Interviewer: The target is the thioredoxin-like protein SkfH from Bacillus subtilis: MKDEQMLTEWPSHLPWLNQSQNDFTFPSDTYLLLYFWSMSCPNCHQLTDKVLQDIKDMNVKVIGVHVPYIEEEKSMEVVLTYALDRGLAIPIVLDQNYEIVTTCHVQGIPSFCLLSQYGQIITKTMGDVGWDKMLKKIAGL

The starting design is an 89-residue minibinder: SYEDLSPEEKEEKAEQFRRLVRYYFRRHGEPELGERLIEAVEREDPGAIRAVVREAERKGMKTVKRFLVFALERNMPERIVALALRALR

Folding the sequences together gives this model.
Amino acid sequence: MKDEQMLTEWPSHLPWLNQSQNDFTFPSDTYLLLYFWSMSCPNCHQLTDKVLQDIKDMNVKVIGVHVPYIEEEKSMEVVLTYALDRGLAIPIVLDQNYEIVTTCHVQGIPSFCLLSQYGQIITKTMGDVGWDKMLKKIAGL
Amino acid sequence: SYEDLSPEEKEEKAEQFRRLVRYYFRRHGEPELGERLIEAVEREDPGAIRAVVREAERKGMKTVKRFLVFALERNMPERIVALALRALR
């Protein structure tokens, strides 16, 4: 196992919306899908709705990883207000210092990282085409 | 838990609550109503809390109850959360 290919614990100081890191310990009850997004990412608006609709009946838990474009977008008040106004009720971790992004080697937004129940990175994809690929991977679990 | 916090940490929570309320209400064009909500919560006045929330809802702020529950649960002792939840029923 390589450390670059695992996320076995959450950075302890990051704020969460809608749920807390205590709800997502490893080993997990299900596969985890990390959805890396930003409130300033235009493509993320429509893609988020598609993702949530596509996976609602699948045995995978989605966690939004908010990646700030600018300093103001690190603030809990900014991300909370945005998420409420968009009806985004998934768990969201605010990756204020790009720690989860770095651990998962994410190179662009939006991105998707599928984790095993033990935190192994099974696959990573990027963008709209990447979502279609990820959905096929999740369906074959 | 809240009870384990130092007085300084409790004041930090109070400031975080105020920042959340001010940003949310300003973003929705109602900064004065946000100030009234802060005052109502700090005074522990359930009638004032209800009045502010009802006015916010009349003005189209559909998420204000969910916002308030989030902001309170994160920053206030359980007693204040319960008082506010009762006021919102």

Where do they meet?

Designer: At a helical stretch of the target and its neighbouring loops. The target offers nonpolar M76, V78, L80 and L84, polar T81, acidic E77 and D85, and loop residues W16, L17 and N18. The binder faces these mainly with helices 1 and 4. All structures and binding outcomes here are computer predictions, not measurements.

Interviewer: What does L to K at binder position 85 do?

Designer: This helix 5 leucine has no lasting contact with the target. Computed binding goes down. Lysine makes none either, but binder F70 shifts from target L17, M76 and L80 to L84, so the effect may be indirect.

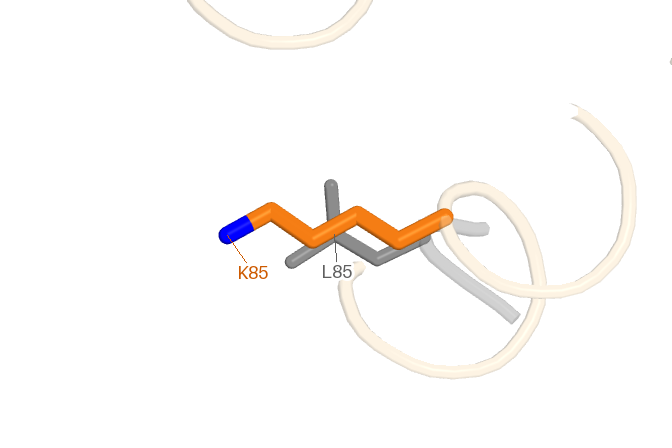
L to K at position 85, with the old side chain gray and the new orange; target residues, blue in close-ups, are too distant to appear here. Throughout, dashed lines are the polar contacts of just the one model drawn; the discussion ignores those that don't recur across predictions.

Interviewer: And F to L at position 67?

Designer: The phenylalanine, on helix 4, rests against target L80 and L84. Predicted affinity rises sharply, and this variant becomes the incumbent. Leucine keeps only target L84, which binder Y24 now also reaches. A smaller nonpolar side chain may let the helices settle better around that residue.

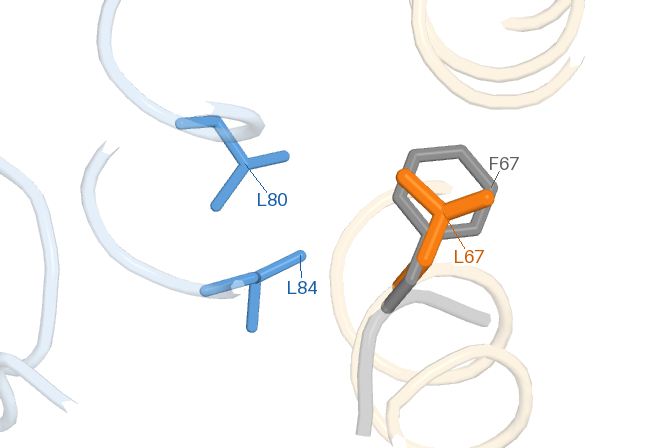
F to L at position 67, with target L80 and L84.

Interviewer: What about Y to I at position 23 with H to Y at position 28?

Designer: Both are on helix 1. The tyrosine lies across target E77, V78 and T81, and the histidine hydrogen-bonds to target D85. The pair is predicted to be severely damaging. No reliable bound arrangement emerges. Losing the broad ring or the hydrogen bond could be responsible, but the effects cannot be separated.

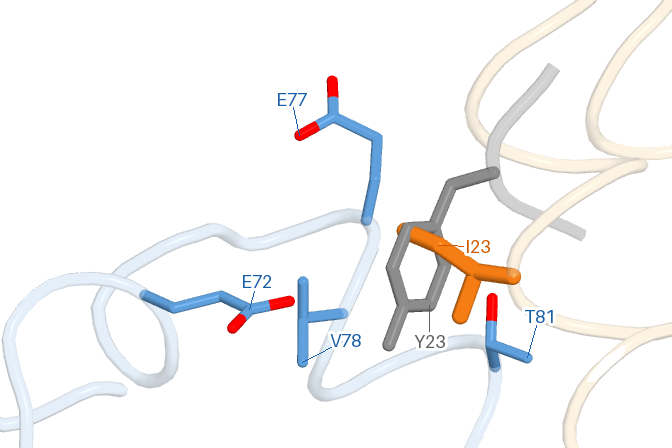
Y to I at position 23, with target E72, E77, V78 and T81.

Interviewer: How about R to K at position 27 with T to P at position 63?

Designer: The helix 1 arginine touches target T81, and the loop threonine touches target L84. Computed binding goes up slightly, so both mutations are kept. The new residues hold the same partners, and binder R19 gains a salt bridge to target E77. Proline may stiffen the loop, though neither mutation can take the credit alone.

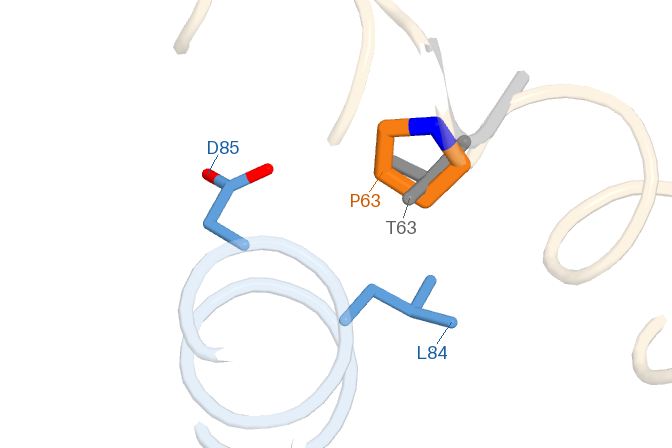
T to P at position 63, with target L84 and D85.

Interviewer: What happens with R to Y at position 74?

Designer: This helix 4 arginine hydrogen-bonds to the backbone of target W16. The mutation is predicted to be neutral, and the incumbent stays. Tyrosine lies against target P15 and M76, and binder F70 reaches target W16, but the hydrogen bond and binder R19's salt bridge disappear. Added packing may offset the lost polar contacts.

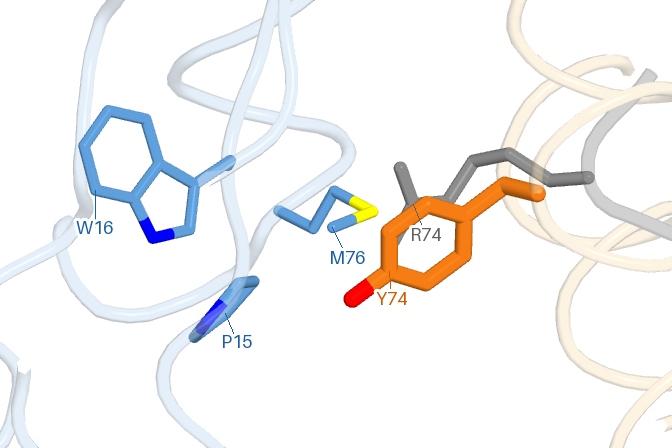
R to Y at position 74, with target P15, W16 and M76.

Interviewer: And K to S at position 27 with L to V at position 67?

Designer: The lysine contacts target T81, the leucine target L84. Predicted affinity falls steeply. The binder cannot be placed with any certainty, so its contacts are unknown. Both replacements are shorter and may fail to reach their partners, and both favor helices less. Either could be the cause.

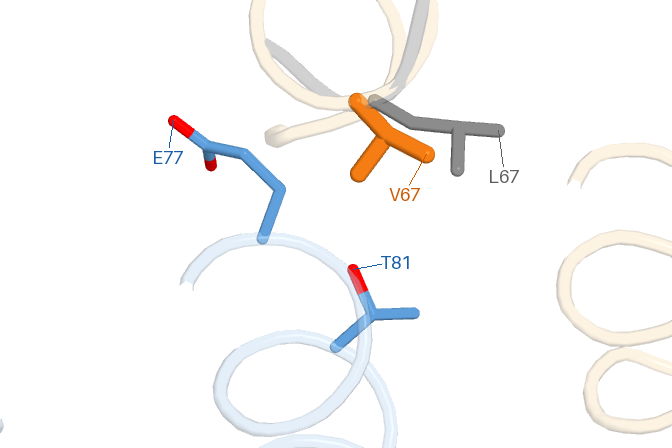
L to V at position 67, with the old binder superimposed on the new pose and target E77 and T81 shown.

Interviewer: What does Y to R at position 23 do by itself?

Designer: The tyrosine spans target E77, V78 and T81. Computed binding goes down a long way. Arginine keeps the first two but loses T81, and binder L20 leaves target M76. Hydrogen bonds from binder Y24 to target D85 and binder R66 to target N18 appear without compensating. The flat ring probably covers this helix in a way that a flexible, charged chain cannot.

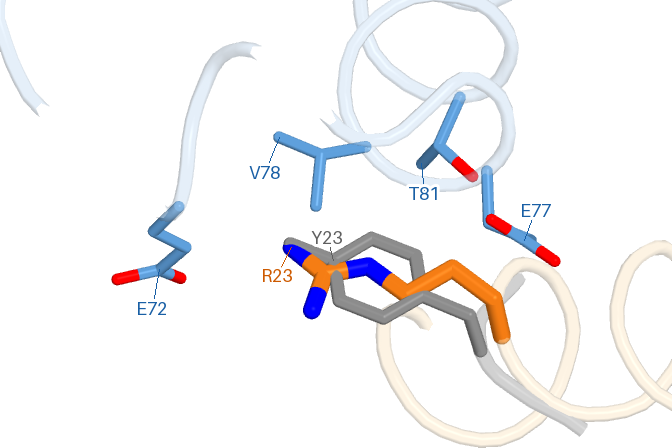
Y to R at position 23, with target E72, E77, V78 and T81.

Interviewer: How does Q to E at position 16 fare?

Designer: This helix 1 glutamine has no consistent target partner. The mutation is predicted to be slightly beneficial and joins the incumbent. Glutamate just grazes target M76, while binder R74 loses its hydrogen bond to target W16. These contacts do not explain the gain.

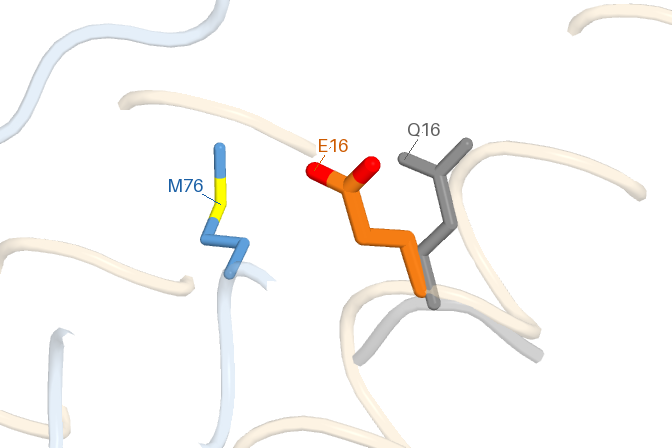
Q to E at position 16, with target M76.

Interviewer: And L to M at position 20?

Designer: The leucine, on helix 1, sits against target M76 and E77. Predicted affinity falls. Methionine keeps target M76 but trades E77 for L80, which binder L67 also picks up. Leucine's compact, branched shape may fit better than a flexible chain that costs more to hold still.

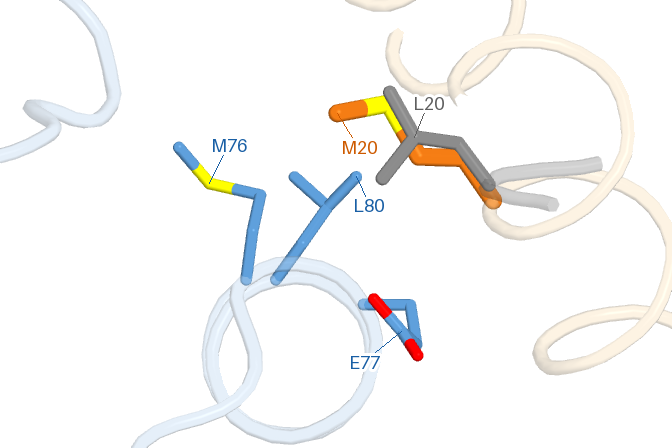
L to M at position 20, with target M76, E77 and L80.

Interviewer: What about F to I at position 70?

Designer: This helix 4 ring covers target L17, M76 and L80. Computed binding is essentially unchanged, so phenylalanine stays. Isoleucine retains only target L80. However, binder L20 also reaches that residue, and binder R66 and R74 hydrogen-bond to target N18 and the W16 backbone, respectively, perhaps making up the difference.

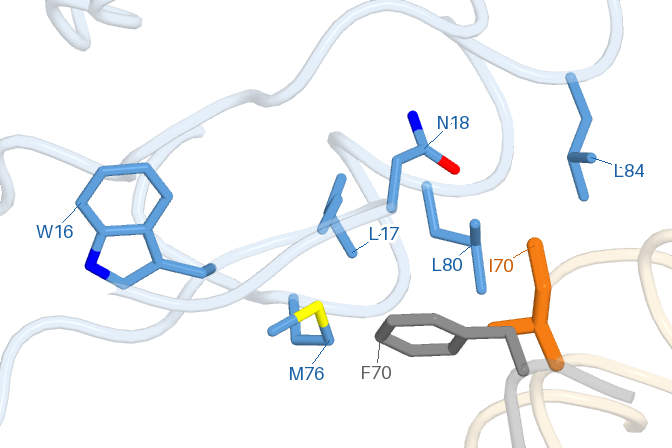
F to I at position 70, with target W16, L17, N18, M76, L80 and L84.

Interviewer: What comes of L to I at position 20 with R to Q at position 74?

Designer: The leucine meets target M76 and E77, and the arginine now leans on target M76. The pair is predicted to be tolerated, with no gain to carry forward. Isoleucine only brushes target M76, E77 and L80, glutamine has no stable partner, and binder Y24 loses target L84. Why this lighter contact costs so little is unclear.

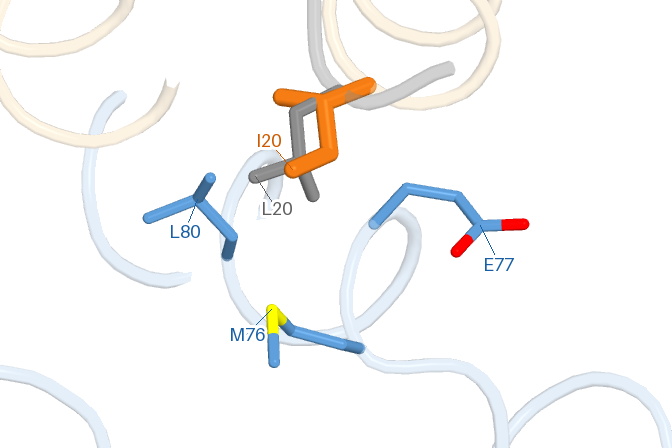
L to I at position 20, with target M76, E77 and L80.

Interviewer: And R to F at position 74?

Designer: The arginine again starts against target M76. This mutation is predicted to be deleterious. Phenylalanine keeps that contact, binder L20 gains target L80, and binder R66 hydrogen-bonds to target N18, so the contacts offer no explanation. Since variants with tyrosine or glutamine hold level, the position may prefer some polarity.

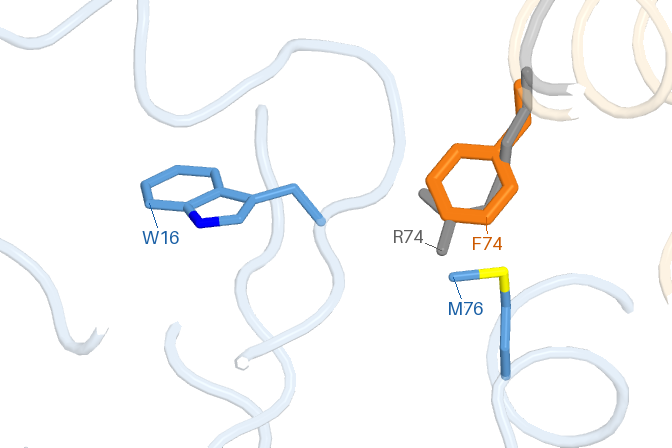
R to F at position 74, with target W16 and M76.

Interviewer: What about R to F at position 66?

Designer: This helix 4 arginine lies along target L84. Predicted affinity falls sharply. Phenylalanine only skims that leucine. A rigid ring may be unable to follow the surface as arginine's long chain does, and it also removes a charge.

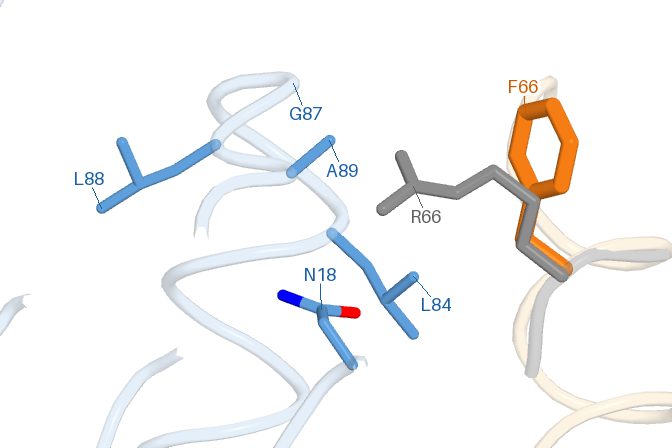
R to F at position 66, with target N18, L84, G87, L88 and A89.

Interviewer: How do L to R at position 20 and Y to N at position 24 fare together?

Designer: The leucine contacts target M76 and E77, and the tyrosine, a helical turn away, contacts target T81 and L84. Computed binding goes down drastically. There is no trustworthy pose to inspect. Putting charged and small polar groups in place of these packing residues probably disrupts the helix 1 face, though their individual shares are unknown.

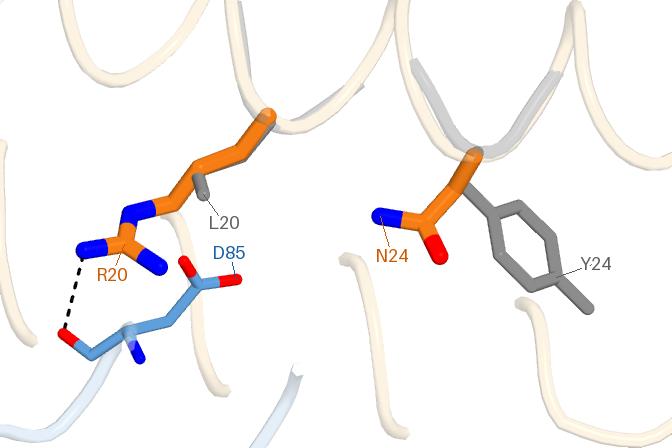
L to R at position 20 and Y to N at position 24, with the old binder superimposed on the new pose and target D85 shown.

Interviewer: And F to R at position 70?

Designer: The ring sits on target L17, M76 and L80. The mutation is predicted to be damaging. Arginine gives up those contacts for a hydrogen bond to target N18, while binder L20 gains target L80 and binder R74 regains the target W16 backbone. Given that isoleucine is tolerated, nonpolar character seems to matter more here than aromaticity.

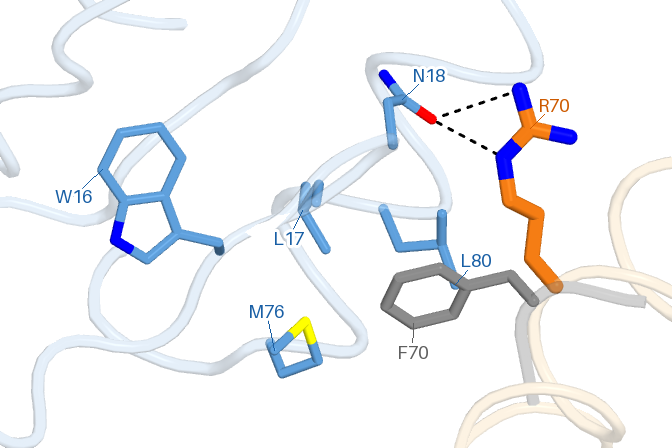
F to R at position 70, with target W16, L17, N18, M76 and L80.

Interviewer: Which design comes out best overall?

Designer: The incumbent carrying Q to E at position 16, R to K at position 27, T to P at position 63 and F to L at position 67: SYEDLSPEEKEEKAEEFRRLVRYYFRKHGEPELGERLIEAVEREDPGAIRAVVREAERKGMKPVKRLLVFALERNMPERIVALALRALR

Its predicted affinity is far above the starting design's, with the largest step coming from position 67, and its interface is modelled with confidence.

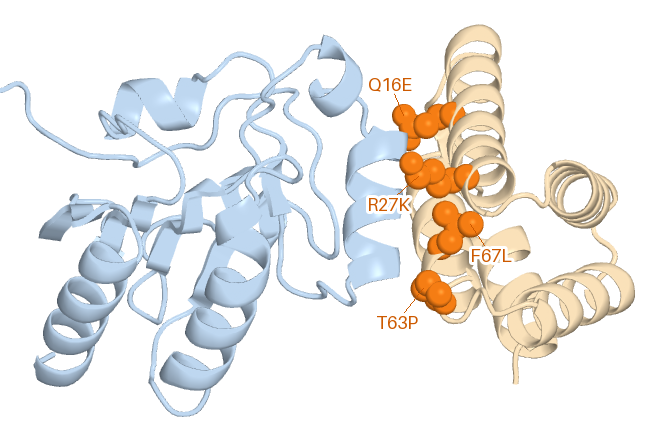
The final complex, with the target pale blue, the binder pale orange and the side chains that differ from the start as orange spheres.

Interviewer: So what does this target want from a binder?

Designer: The predictions favor close packing along the target helix from M76 to L84, with polar partners for its acidic residues. On binder helix 1, that means tyrosine at 23 and a branched nonpolar residue at 20. Binder Y24 and K27 cover target T81, while binder R19 and H28 pair with target E77 and D85, though no variant isolates those roles.

On binder helix 4, they favor leucine over phenylalanine at 67 and arginine at 66, both meeting target L84 alongside the binder's loop residue P63. Position 70 suits a nonpolar side chain, and 74 appears to suit one with a polar group.

They argue against arginine at binder positions 23 or 70, phenylalanine at 66 or 74, methionine at 20, shortening 27 and 67 together, and the paired replacements at 23 and 28 or 20 and 24. Even away from the interface, they favor keeping leucine over lysine at binder position 85.